The target is a response regulator from Devosia, possibly a single domain of it: MLHGTTVLVIEEEFLIALDIQRMLEALGAGEIFFARSAAEASRQQELWAGAGLAIIDMALQRTAALDLIPQLLGDGVAVVLCSADAALKHARVPQFPNLPVVTKPMAETDLVHAIGKVFSSPV

The starting design is an 88-residue minibinder: MSELELVDRMIELLEAMLEYAKAGDAVRYREYYEELAEVANEAWANGYTEILDILKAIVFSGGPGEIASPENLERAIRRAKELRERLQ

Predicted complex (target, then binder):
Amino acid sequence: MLHGTTVLVIEEEFLIALDIQRMLEALGAGEIFFARSAAEASRQQELWAGAGLAIIDMALQRTAALDLIPQLLGDGVAVVLCSADAALKHARVPQFPNLPVVTKPMAETDLVHAIGKVFSSPV
Amino acid sequence: MSELELVDRMIELLEAMLEYAKAGDAVRYREYYEELAEVANEAWANGYTEILDILKAIVFSGGPGEIASPENLERAIRRAKELRERLQ
């Protein structure tokens, strides 16, 4: 599914980040870069500059995410959001209403569906 | 917490998880797995790589919603106890 795509994962919880890595590797991801916040990711752009997909935890995403997500989208990086808030399962982030949100704990089937949406989205 | 204190806590949590894995009690297993997340986050923030390597083996055997095998948990506990001996 991912065909060696480089993936950026923004997640502050180590065990969750590792579980996401396990699922991404099973889906054929290439390199996987971790950042604990959008601000940290922004400081490390050279490490993940070739990313095709980003998975971003919304619980950590205040001001820095409002800057980084549009930059990723503008660079052609597909973006999937994740959240521990089950209420967001049926809601959208107002600033990014077209981005799918996957609730934690993340099921592989939900991640696959979200990735499918962002890779098949119209230009 | 110091690295030694984190290893002590990790062993305590892994031993509880092993008990509930053998019993097939996913609810109690997950409760202790969630407590282990605090150990993991502090180890990550402090660069305690041996702790992180032990935890990675648990996650890659099952993930947060799945029970790790008793064999993998027992191996992780042995690795953690060996680490504790080296830190003392």

The site centres on a target helix where hydrophobic F14, L15 and L18 lie near polar D19, Q21, R22 and E25, with acidic E12 and E13 in the preceding loop. The binder faces it with helices 2 and 3 and the following loop. All structures and binding outcomes here are computed, not measured. Each mutant is made from the best binder so far, called the template.

## Mutant 1

Q: What does N to R at position 41, in helix 2, do?

A: The mutant ranks worse. N41 hydrogen-bonds to target E13 and the F14 backbone, whereas with arginine the binder cannot be placed reliably. Arginine complements E13's charge but may be too long for this spot.

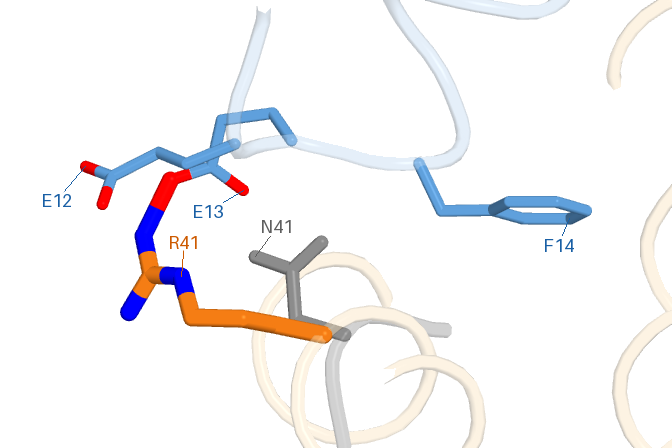
N to R at position 41 near target E13 and F14, with the old side chain gray, the new orange and target residues blue. Throughout, dashed lines are the polar contacts of just the one model drawn; the text goes by what most predictions agree on, which may be fewer bonds.

## Mutant 2

Q: What about A to I at position 37, A to L at 40 and P to E at 64?

A: Computed binding goes down, and the pose becomes uncertain. A37 grazes target E13 and L15, A40 rests against F14 and L15, and P64 meets D19. Crowding in helix 2 or repulsion from D19 could be responsible.

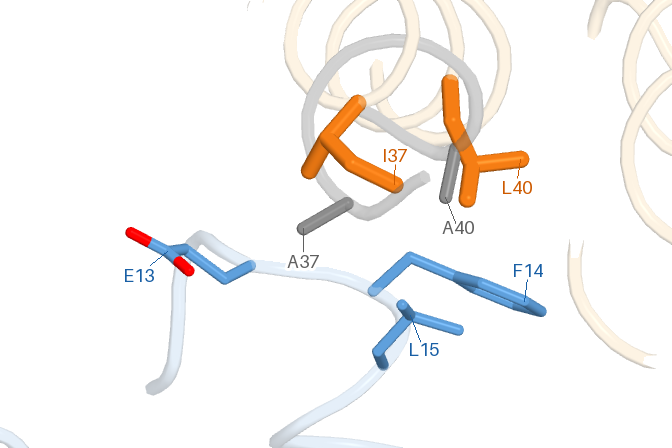
A to I at position 37 and A to L at 40, beside target F14 and L15.

## Mutant 3

Q: How do A to K at position 45 and F to W at 60 fare?

A: The ranking hardly moves, so the template stays. Position 45 still only brushes target R36. In helix 3, W60 keeps target R22 but trades L18 and Q21 for E25, apparently an even exchange.

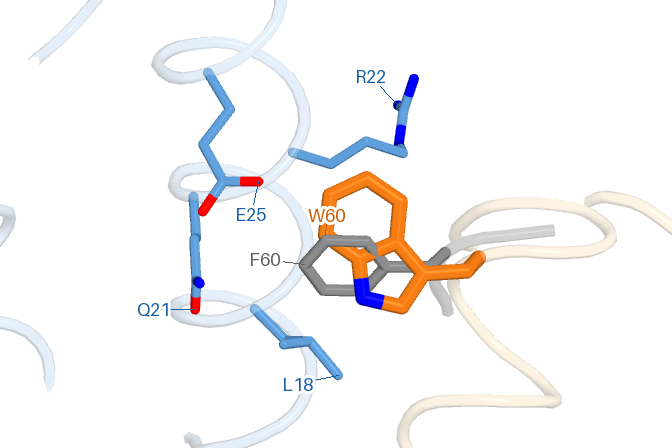
F to W at position 60, with target L18, Q21, R22 and E25.

## Mutant 4

Q: What follows from A to F at position 40 alone?

A: The predicted loss is large, leaving no dependable pose. Alanine's methyl group already reaches target F14 and L15, so a ring, though hydrophobic, probably has no room.

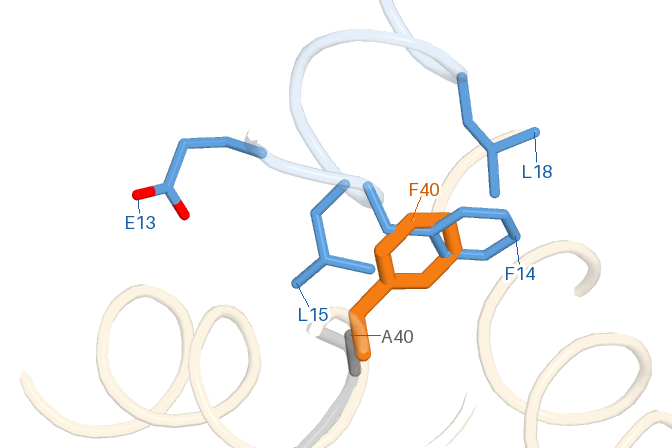
A to F at position 40, overlaid on the template's pose near target F14 and L15.

## Mutant 5

Q: And K to E at position 22 with W to R at 44?

A: The modelled interaction gets much weaker, and its geometry is unclear. Binder K22, in helix 1, has no lasting target contact, while W44 lies against target E12, F14 and R36. Losing that broad ring is the likelier cause.

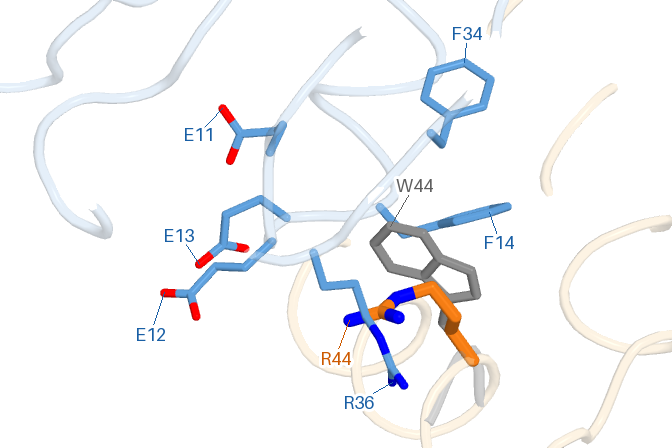
W to R at position 44, overlaid on the template's pose near target E12, F14 and R36.

## Mutant 6

Q: What comes of A to E at position 40, L to I at 52 and F to L at 60?

A: This mutant ranks far worse and has no trustworthy placement. A40 and L52 both touch target F14, and F60 spans L18, Q21 and R22. Burying a charge at 40 looks costly, though any of these mutations could contribute.

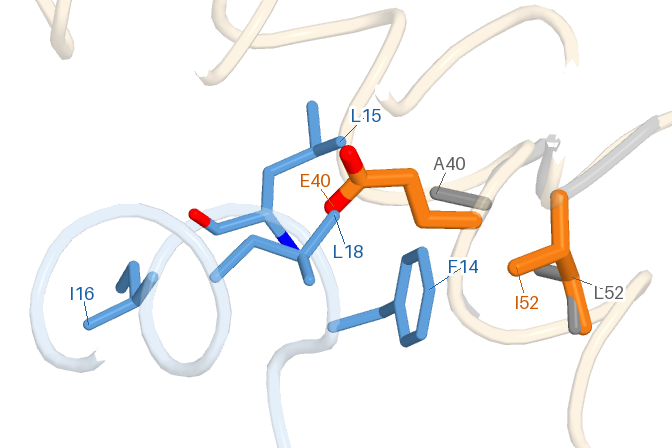
A to E at position 40 and L to I at 52, overlaid on the template's pose near target F14.

## Mutant 7

Q: How does A to F at position 37 combine with W to F at 44?

A: The pair is predicted to weaken binding, and the pose is in doubt. F44 may cover target E12, F14 and R36 less fully than tryptophan, or F37 may crowd E13 and L15.

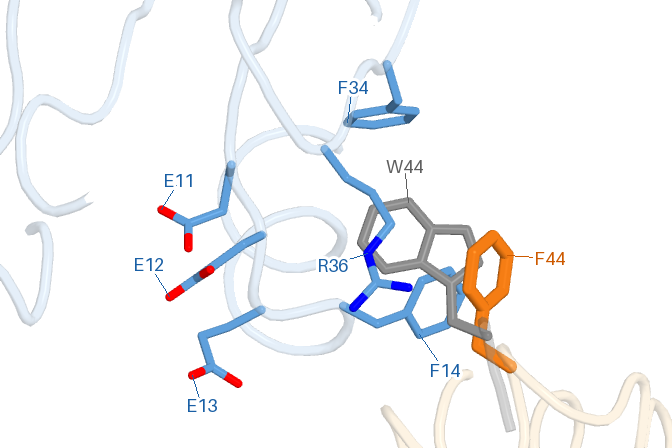
W to F at position 44, with target E12, F14 and R36.

## Mutant 8

Q: What happens with A to T at position 40 and A to E at 45?

A: Computed binding drops sharply, with no clear docking. A45 only skims target R36, so suspicion falls on position 40, where even threonine may be too bulky against target F14 and L15.

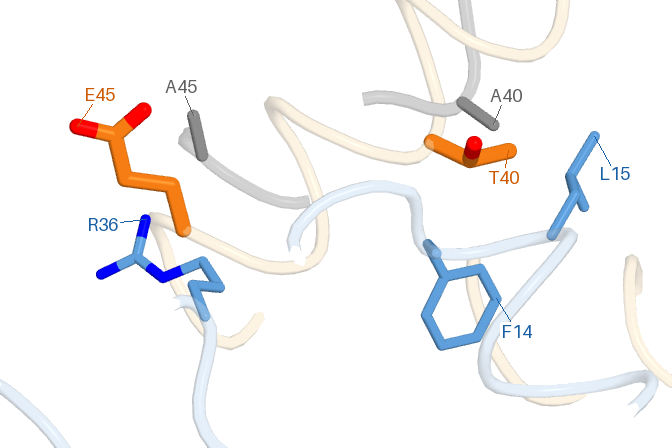
A to T at position 40 and A to E at 45, with target F14, L15 and R36.

## Mutant 9

Q: What of W to K at position 44 with F to W at 60?

A: The result is a large predicted loss and an unresolved pose. W60 was tolerated in mutant 3, which points to position 44. Flexible lysine presumably cannot replace a flat ring against target F14 and R36.

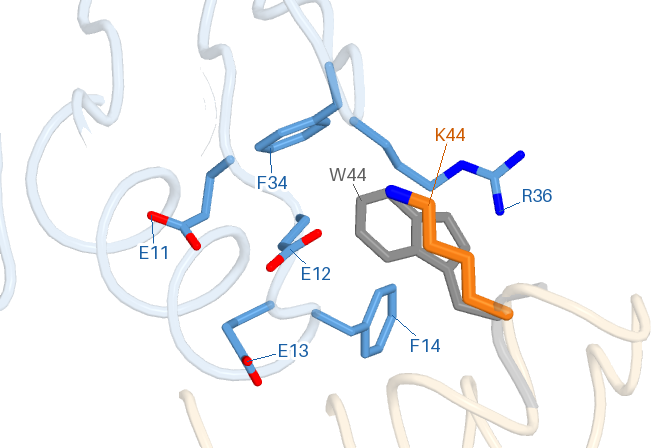
W to K at position 44, overlaid on the template's pose near target F14 and R36.

## Mutant 10

Q: What does N to D at position 72, in helix 4, do?

A: It ranks better and becomes the template. Neither side chain keeps hold of the target, so contacts do not explain the gain.

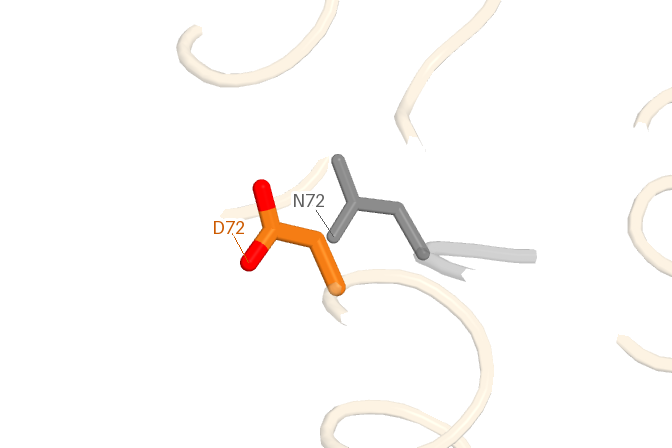
N to D at position 72, with no target residue close enough to draw.

## Mutant 11

Q: How do D to E at position 53 and P to Q at 64 fare?

A: The modelled interaction gets stronger, and both mutations are kept. Position 53 stays out of contact. In the loop, P64 only grazes target D19 and R22 in the template, whereas Q64 hydrogen-bonds to D19 through side chain and backbone. Proline has no hydrogen-bond donor, so this plausibly explains the gain.

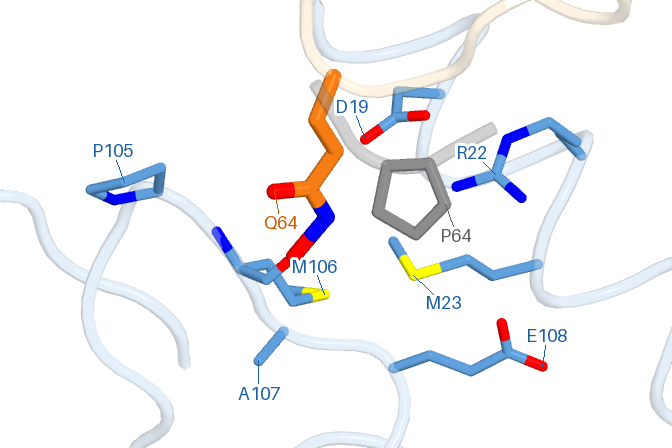
P to Q at position 64 near target D19, with the earlier binder overlaid on the new pose.

## Mutant 12

Q: And G to E at position 63 with Q to W at 64?

A: Computed binding goes down. E63 merely brushes target R22. W64 spreads over target L15, I16, D19 and P105 but loses the hydrogen bonds to D19, which may matter more than added hydrophobic surface.

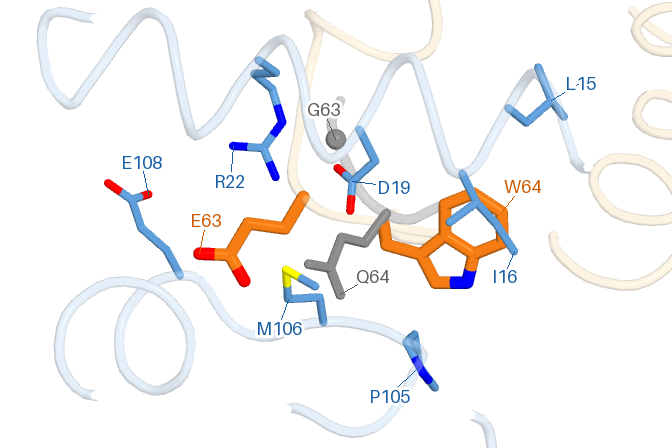
G to E at position 63 and Q to W at 64, with target I16, D19, R22 and P105.

## Mutant 13

Q: What follows from M to P at position 1?

A: The ranking is essentially unchanged, and the template stays. This end of the binder has no steady hold on the target with either residue.

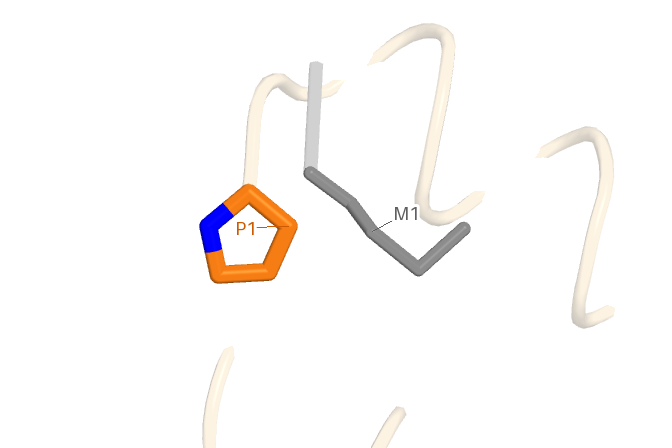
M to P at position 1, with no target residue close enough to draw.

## Mutant 14

Q: What about V to I at position 59 and G to L at 63?

A: They are predicted to weaken binding greatly, and the pose becomes unreliable. V59 sits against target L18 and D19, and G63 skims D19 and R22. Added bulk may not fit, or the loop may need glycine's flexibility.

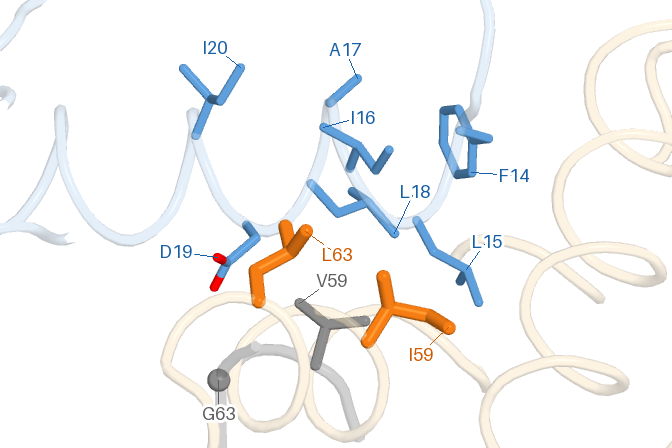
V to I at position 59 and G to L at 63, overlaid on the template's pose near target L18 and D19.

## Mutant 15

Q: What comes of A to G at position 37, E to K at 38 and G to Q at 65?

A: There is a predicted gain, and all three carry forward. G37 only grazes target L15, and position 38 stays clear. Q65 newly reaches target P105, M106 and A107, hydrogen-bonding to the P105 backbone, which is the likeliest benefit. Binder L36 and V59 also gain contact with target L15, and Q64 with I16.

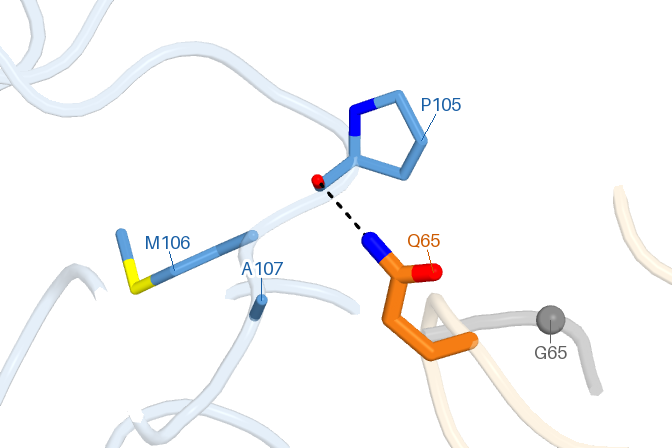
G to Q at position 65 near target P105, M106 and A107, with the earlier binder overlaid on the new pose.

## Mutant 16

Q: What happens with N to D at position 41, L to F at 55 and V to S at 59?

A: The mutant ranks far worse, and its pose shifts. D41 keeps the bond to the target F14 backbone but loses E13, perhaps through charge repulsion. S59 gives up target L15, L18 and D19 for a hydrogen bond to R22. F55 now presses on target F14 and L15, but binder L36 and A40 lose L15.

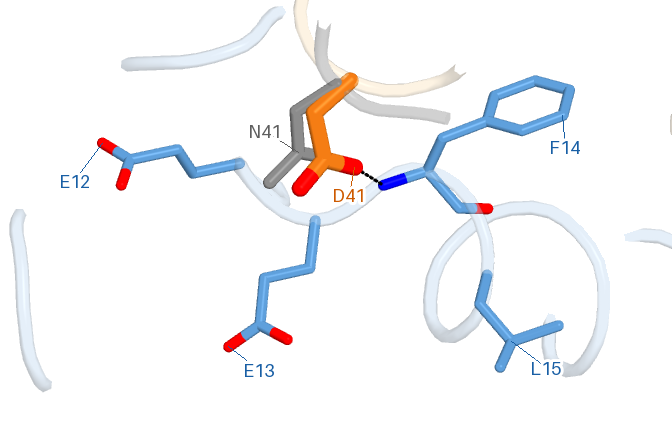
N to D at position 41, with target E13 and F14.

## Mutant 17

Q: How do L to Q at position 52 and F to Y at 60 fare?

A: Computed binding goes up, making this the template. Q52 touches target F14 as leucine did. Y60 stays against target R22 and E25 and adds hydrogen bonds to Q21 and E25, so its hydroxyl probably suits this polar edge.

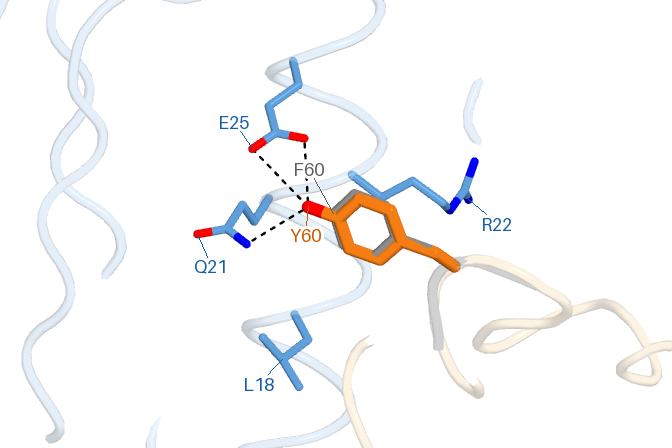
F to Y at position 60, with target Q21, R22 and E25.

## Mutant 18

Q: And L to H at position 55 with K to G at 56?

A: The modelled interaction gets far weaker, with no settled placement. L55 lightly touches target L15 and L18, and K56 lies along L18. Glycine removes that cover and may loosen helix 3, while histidine brings polarity to a hydrophobic patch.

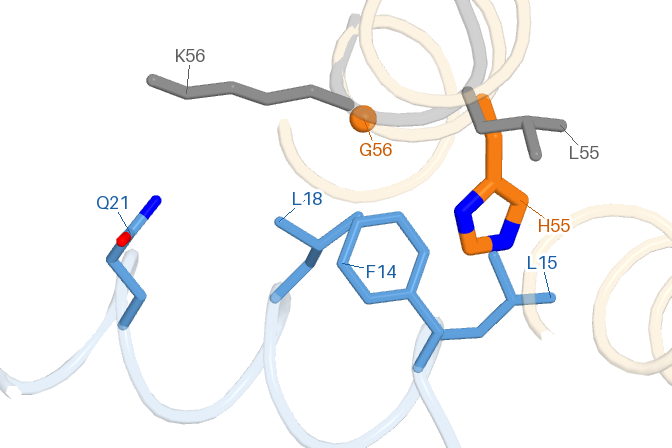
L to H at position 55 and K to G at 56, overlaid on the template's pose near target L15 and L18.

## Mutant 19

Q: What does G to A at position 37 do?

A: It ranks about level, so the template keeps glycine. A37 settles against target L15 while binder L36 loses that contact. This suggests that glycine contributes little to the gain in mutant 15.

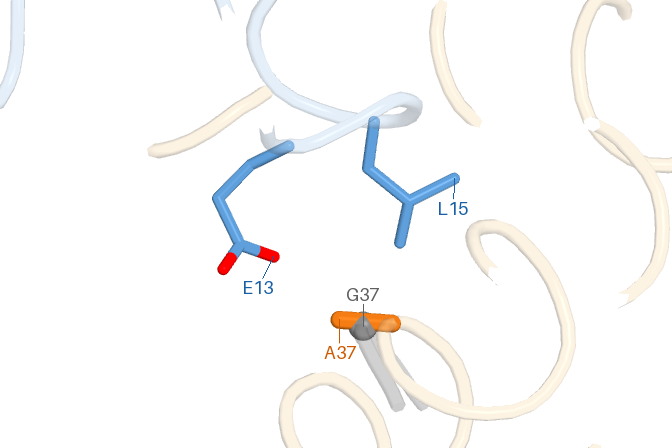
G to A at position 37, with target E13 and L15.

## What the target wants

Mutant 17 is best overall, ranking far better than the start, with a confidently predicted interface: MSELELVDRMIELLEAMLEYAKAGDAVRYREYYEELGKVANEAWANGYTEIQEILKAIVYSGGQQEIASPEDLERAIRRAKELRERLQ

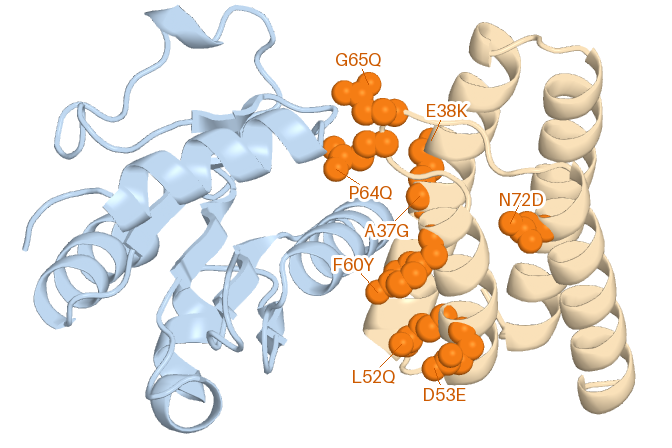
The final complex, with the target pale blue, the binder pale orange and side chains that differ from the start as orange spheres.

The predictions favor a close fit around target F14, L15 and L18: alanine at binder position 40, alanine or glycine at 37, tryptophan at 44 and valine at 59, supported by Y33, L36 and K56. Around that core they favor neutral hydrogen-bonding side chains: N41 for target E13 and the F14 backbone, Y60 for Q21 and E25, Q64 for D19 and the M106 backbone, and Q65 for the P105 backbone.

They disfavor extra bulk at 40, a charge at 41, and replacing W44, V59, G63 or Q64. Only the losses with F40 and R41 are tested singly, and the contact-making gains all come in combinations, so the other preferences remain inferences.